Researcher: The target is UPF0225 protein PuT2_08565 from Alcaligenaceae: MKKKKATEGCPCGGLPTGSSYDRCCAKYIDAGHIAPSAEHLMRSRYTAYTLARADYLRASWHSDTRPTELVLDAPDAPHGTRWLGLTVHTFREIDDTHAEVSFTARYREAGRAHRLTETSRFIKENGQWLYVDGIIENAV

The starting minibinder is: MSERRRRILEEIREKVERMREDLEKPGPLSLEVMMQSFAQLRKAREKLEEEGIEVSDEELRRAVEEVLREELKKDPEEYERMKEILEEYFGR

In silico complex, binder last:
Amino acid sequence: MKKKKATEGCPCGGLPTGSSYDRCCAKYIDAGHIAPSAEHLMRSRYTAYTLARADYLRASWHSDTRPTELVLDAPDAPHGTRWLGLTVHTFREIDDTHAEVSFTARYREAGRAHRLTETSRFIKENGQWLYVDGIIENAV
Amino acid sequence: MSERRRRILEEIREKVERMREDLEKPGPLSLEVMMQSFAQLRKAREKLEEEGIEVSDEELRRAVEEVLREELKKDPEEYERMKEILEEYFGR
Repeated sequence: MKKKKATEGCPCGGLPTGSSYDRCCAKYIDAGHIAPSAEHLMRSRYTAYTLARADYLRASWHSDTRPTELVLDAPDAPHGTRWLGLTVHTFREIDDTHAEVSFTARYREAGRAHRLTETSRFIKENGQWLYVDGIIENAV
Repeated sequence: MSERRRRILEEIREKVERMREDLEKPGPLSLEVMMQSFAQLRKAREKLEEEGIEVSDEELRRAVEEVLREELKKDPEEYERMKEILEEYFGR
């Protein structure tokens, strides 16, 4: 099997927990299925960061908030961000087209381990959930 | 000032401008915007290294702080957001 094996646990932790990449985020990142909720989208965007899938990140990012240039390191770049894990805390459907997801991402940057908690906002346009922005929160 | 230092500051000014463009978009500072800023700082180091200029983390941090003082001294909110990015990138 390749470096990112199809039977390995999904980088996002899986939904449901422990799901393999092929049964979780690969459906959205590789197969082009539309994420059925903001949580599925948020998890798939985390996984896309771990795989350096800039195409997926741009396509799922609302144009009002998307960076002009999306710069990503290769997944095994020696100096890039190394993703260590994801914990989703809450998923809140505000209405049919607005949602929020609160999560903690763990990562290594410049040789040090960090954790950051964010509440991300998502909107649904033309049947597709899109990431808008988020608020970084202090310690829980 | 030395030619080496001038080149470092020149590259850092360019990258800070790219970071400011991302920060001017609507919305609060997010993890994803912060990661884009980290990438800009890494690109600066890579570019300087291609030119034979090795830059330590401490030297890079000092250069960014100097540029921020020069360019953001009258915008305290933007300065604080940039400081938060630096603290996450450099670990302090």

Modeller: Every structure and binding effect here is a computed prediction, not a measurement.

Researcher: The first step is L to M at position 29, in a binder loop. What happens?

Modeller: Computed binding is essentially unchanged. Both side chains only graze the target's G134, I135 and I136, so there may be little to gain from exchanging them. A backbone hydrogen bond appears between binder E88 and target H114, but the starting design remains the template, the best design so far on which each step builds.

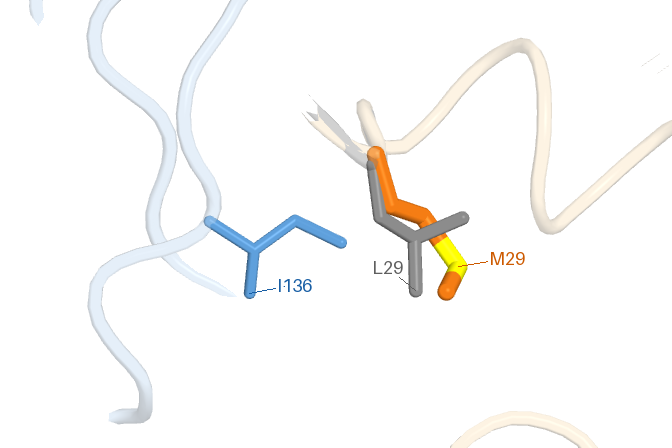
L to M at position 29 near target I136, with the old side chain gray, the new one orange and target residues blue. These views use one predicted model apiece and draw its polar contacts as dashes; a bond that most other predictions lack is treated as absent in the text.

Researcher: What about P to T at position 28, in the same loop?

Modeller: The predicted effect is positive, and this becomes the template. Proline rests against target I135. Threonine keeps that contact and adds a hydrogen bond to the backbone of target G134, a plausible source of the gain, since proline cannot donate one. Binder P26 also meets target T65.

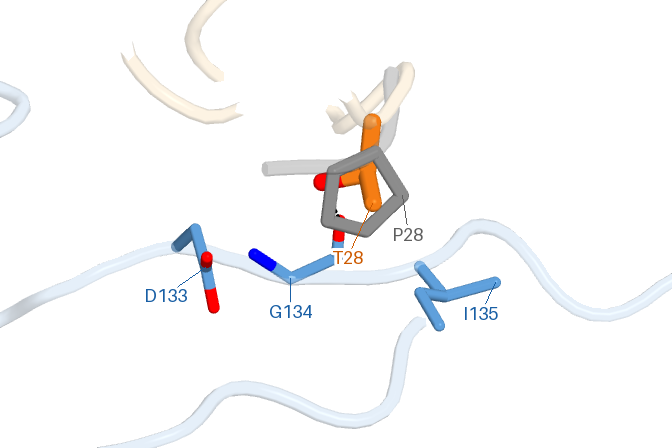
P to T at position 28, with target D133, G134 and I135.

Researcher: And V to I at position 33, in helix 2?

Modeller: That is predicted to stabilize the complex, so it is carried forward. Valine has no stable partner, whereas isoleucine, one carbon larger, reaches target W61 and probably covers some of its aromatic surface. In helix 1, binder D22 also gains contact with target P67, and binder K25 hydrogen bonds to target T68.

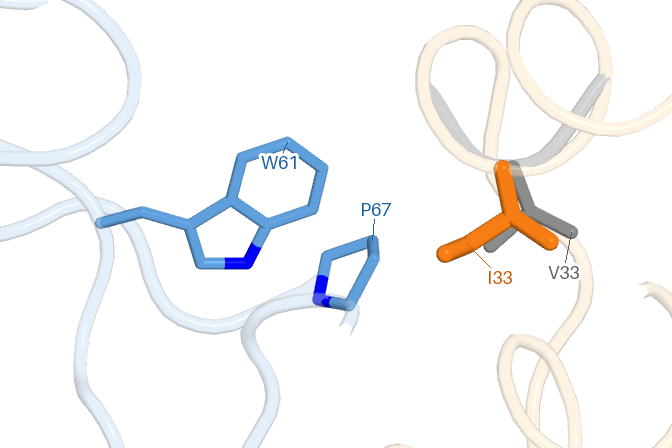
V to I at position 33, with target W61 and P67.

Researcher: Next door in that helix, what does E to D at position 32 do?

Modeller: The predicted effect is neutral, and the template stays. Both acids form a salt bridge with target R45 and a hydrogen bond to Y49, among the target's aromatic Y49, W61 and Y131. The shorter aspartate adds a hydrogen bond to Y131 but lies near the negative charge of target E118, and these effects may cancel.

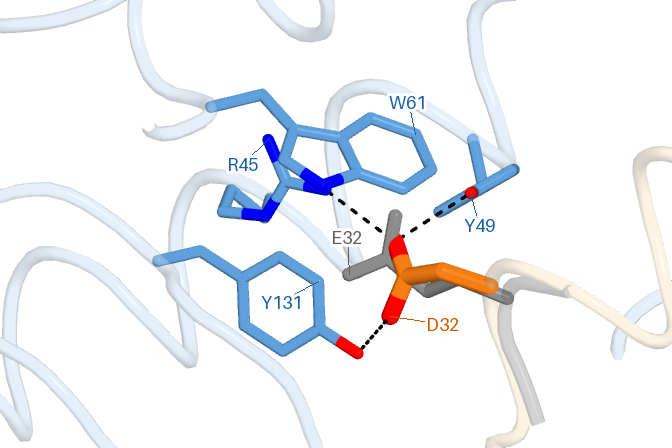
E to D at position 32, with target R45, Y49, W61 and Y131.

Researcher: Suppose E to D at position 32 comes with P to S at position 26, in helix 1, and Q to R at position 40, in helix 2?

Modeller: Computed binding goes up, and all three enter the template. Binder D32 makes the contacts just described. Where glutamine only brushes target V71, the longer R40 hydrogen bonds to the backbone of target E69. Binder S26 largely gives up proline's contact with target T65, while its neighbor K25 trades its bond to target T68 for one to the S63 backbone and settles against target D64 and R66. Since D32 alone is neutral, the other substitutions probably matter, but their shares cannot be separated.

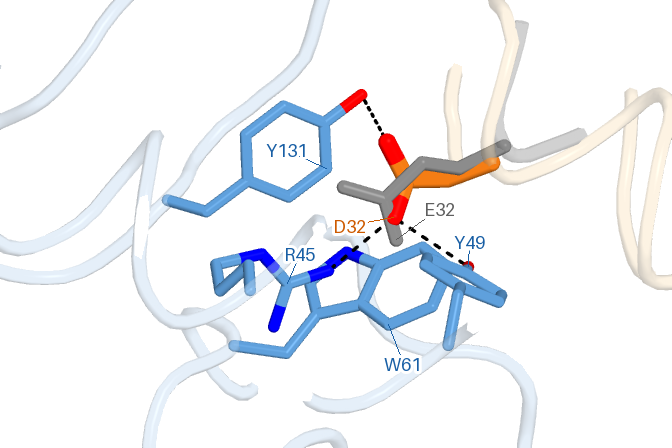
E to D at position 32 in the combined variant, with target R45, Y49, W61 and Y131.

Researcher: Over in helix 4, how does E to I at position 88 fare?

Modeller: Predicted binding holds level, so the template keeps glutamate. E88 hydrogen bonds to target Y107 and H114, while isoleucine simply leans on H114. The nonpolar contact may compensate, or those bonds may be worth little in competition with water.

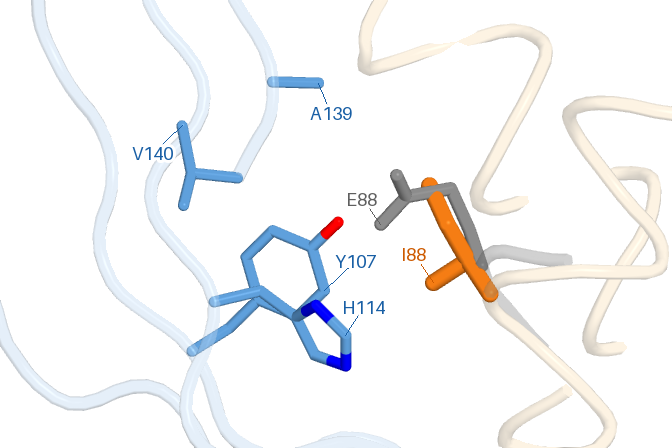
E to I at position 88, with target Y107, H114, A139 and V140.

Researcher: And F to W at position 90, also in helix 4?

Modeller: It makes no appreciable difference to computed binding and is not kept. Phenylalanine has no lasting target contact, and even the larger tryptophan only skims target A110, suggesting that this position lies outside the working interface.

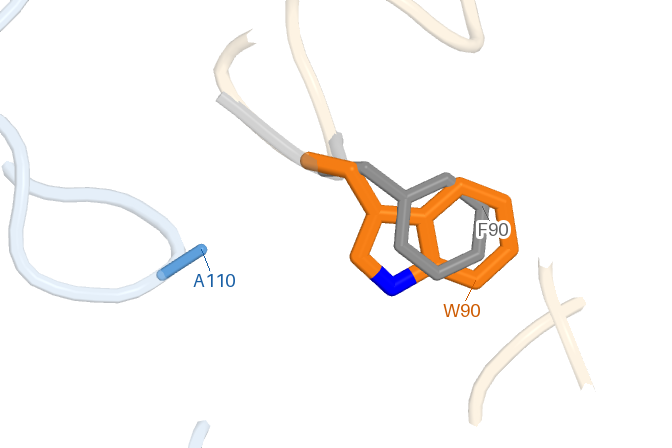
F to W at position 90, with target A110.

Researcher: In helix 2, what about I to M at position 33, Q to L at position 36 and R to T at position 42 together?

Modeller: The predicted effect is strongly negative, and the template stands. Binder M33 keeps target W61 and adds P67. Binder L36 finds nonpolar partners but cannot make glutamine's hydrogen bond to the backbone of target V71. Binder T42 bonds to the backbone of target H79 but loses arginine's salt bridges with target D73 and E109. The lost polar interactions are a likely cause, though no single substitution can be blamed.

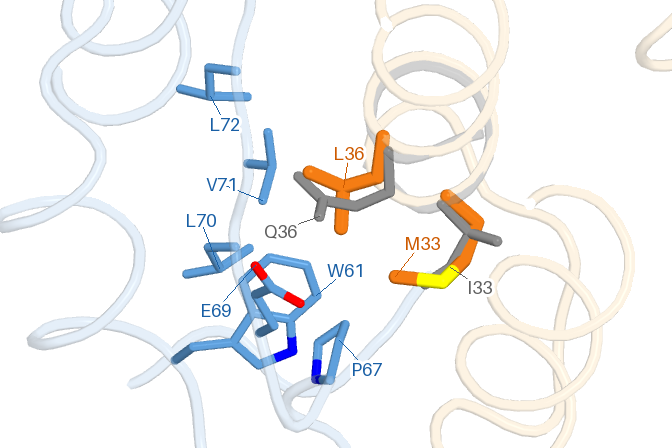
Q to L at position 36 and I to M at position 33, with target W61, P67, L70 and V71.

Researcher: What follows from S to M at position 30, in the loop before helix 2?

Modeller: Computed binding goes down, so serine stays. It sits against target G134 and hydrogen bonds to target Y131. Methionine spreads across the target's W61, Y131, D133 and G134 but forfeits that bond, and binder E88 loses its bond to target H114. Broader contact apparently cannot replace a small, well-placed hydroxyl.

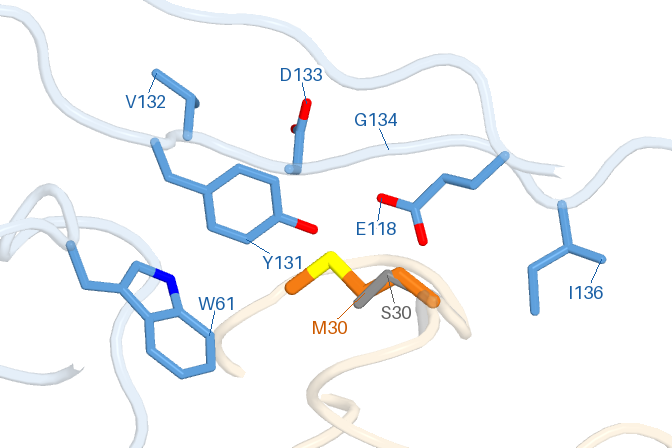
S to M at position 30, with target W61, Y131, D133 and G134.

Researcher: Back in helix 2, how about R to H at position 42?

Modeller: The complex is predicted to be about as stable, and arginine is retained. Histidine replaces the salt bridges to target D73 and E109 with hydrogen bonds to the same acids, and also bonds to the backbone of target H79. Engaging both acids may matter more than carrying a full positive charge.

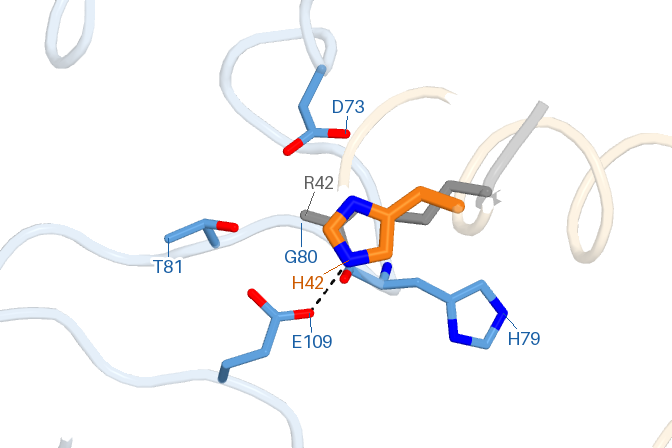
R to H at position 42, with target D73, H79, G80, T81 and E109.

Researcher: What does T to S at loop position 28 give?

Modeller: A neutral predicted effect, leaving threonine in the template. Serine preserves the hydrogen bond to the backbone of target G134, and binder L29 gains a backbone pairing with target I136. Threonine's methyl group therefore seems dispensable.

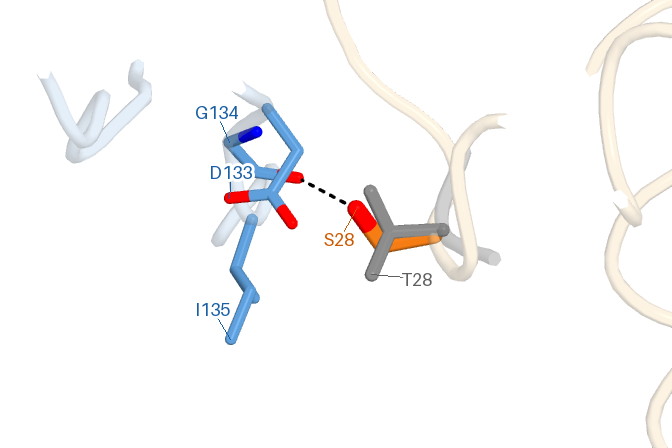
T to S at position 28, with target D133, G134 and I135.

Researcher: And G to A at position 91, in the binder's tail?

Modeller: Computed binding hardly moves, so glycine remains. Its backbone hydrogen bond to target R112 gives way to alanine resting against the same residue, apparently an even trade.

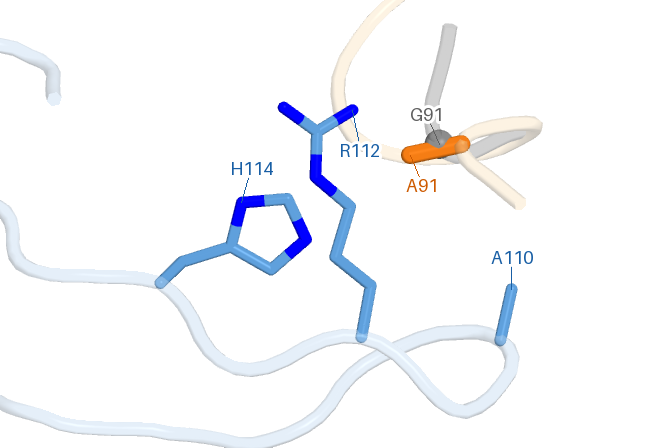
G to A at position 91, with target A110, R112 and H114.

Researcher: Returning to helix 4, what about E to M at position 88?

Modeller: This step neither raises nor lowers predicted binding appreciably, and is not adopted. Like isoleucine, the more flexible methionine drops the hydrogen bonds to target Y107 and H114 and lies against H114 instead.

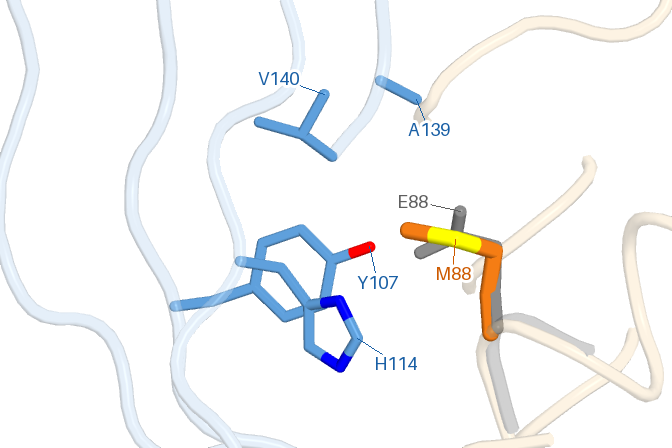
E to M at position 88, with target Y107, H114, A139 and V140.

Researcher: And E to L at position 88?

Modeller: Again the predicted effect is neutral, and the template is unchanged. Leucine loses glutamate's bonds and touches target A139, while binder M34 gains contact with target Y107 and L116. With isoleucine, methionine and leucine all tolerated, those bonds appear optional.

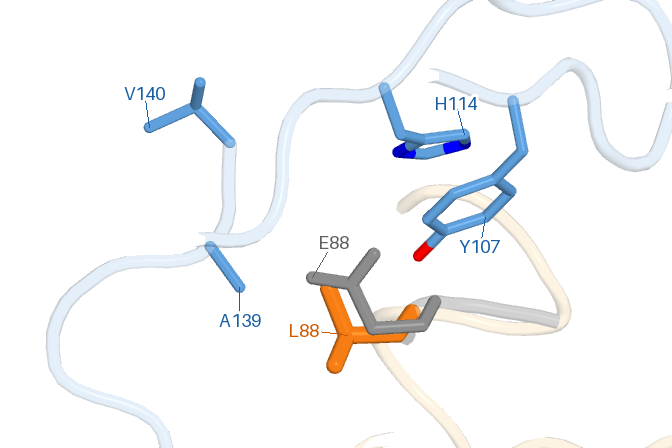
E to L at position 88, with target Y107, H114, A139 and V140.

Researcher: How does S to T at loop position 30 turn out?

Modeller: Modelled binding stays about the same, and serine keeps its place. Threonine retains the hydrogen bond to target Y131 and the contact with G134, adding target E118 and D133. That fits the idea that the hydroxyl matters and an extra methyl is merely accommodated.

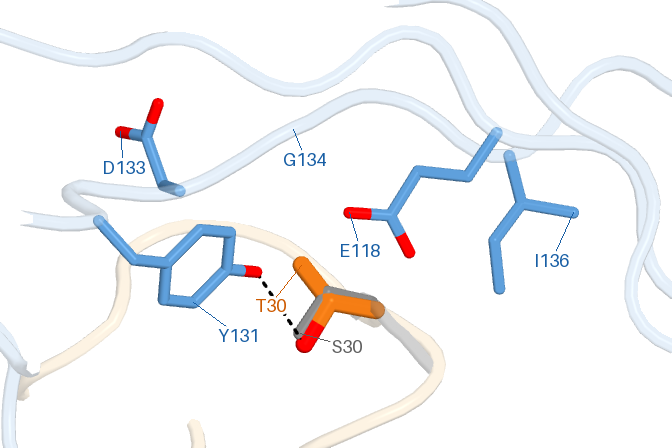
S to T at position 30, with target E118, Y131, D133 and G134.

Researcher: What if R to Y at position 40 and R to I at position 42, in helix 2, join R to V at position 92, in the tail?

Modeller: Together they are predicted to destabilize the complex greatly, and none is kept. The variant cannot be placed reliably on the target, so its contacts are unknown. In the template, R40 bonds to the backbone of target E69, R42 pairs with target D73 and E109, and R92 scarcely reaches target R112. Removing arginines beside that acidic surface could explain the loss, but the substitutions are not separated.

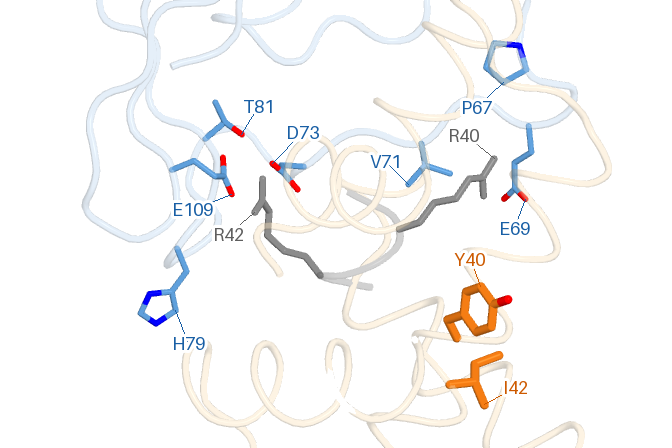
R to I at position 42 and R to Y at position 40, laid onto the template's pose, with target E69, V71, D73 and E109.

Researcher: And S to K at loop position 30?

Modeller: Computed binding goes down sharply, so the template stays. Lysine loses serine's hold on target Y131 and G134 and lies against target I136. Binder K25 also loses its contacts with target S63, D64 and T65, although binder R40 gains a salt bridge with target E69. As with methionine, a long side chain without a hydroxyl seems to fit poorly and disturb contacts farther away.

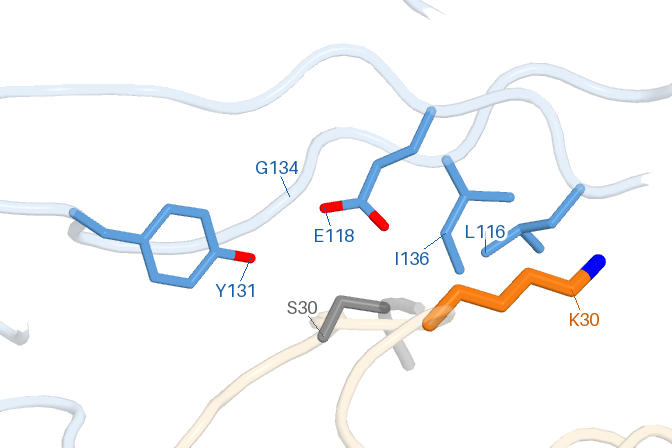
S to K at position 30, with target E118, Y131, G134 and I136.

Researcher: Which design is best overall?

Modeller: The template from the fifth step, whose predicted binding is far better than the starting design's. It carries S26, T28, D32, I33 and R40: MSERRRRILEEIREKVERMREDLEKSGTLSLDIMMQSFARLRKAREKLEEEGIEVSDEELRRAVEEVLREELKKDPEEYERMKEILEEYFGR

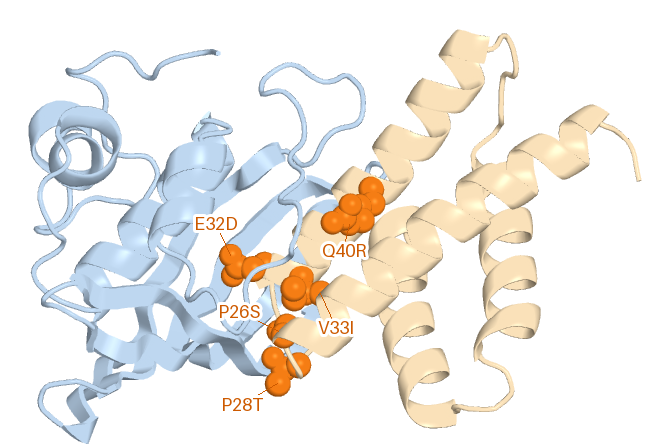
The whole final complex, with the target pale blue, the binder pale orange and side chains that differ from the start as orange spheres.

Researcher: So what does this target want from a binder?

Modeller: The predictions favor an interface carried by helix 2 and the loop before it. Binder L31 and M35, neither varied here, supply nonpolar contact around target W83, and isoleucine at 33 reaches target W61. Polar anchors surround them: serine or threonine at 28 for the backbone of target G134, either again at 30 for target Y131, and an acid at 32 for target R45. Arginine or histidine at 42 engages target D73 and E109. Binder K25, Q36 and R40 bond to the target's backbone, though their individual worth is unresolved.

The predictions disfavor long side chains such as methionine or lysine at 30, and combinations that strip polar contacts from 42 along with 36 or 40. Positions 29, 88, 90 and 91 tolerate the substitutions tried but show no computed gain.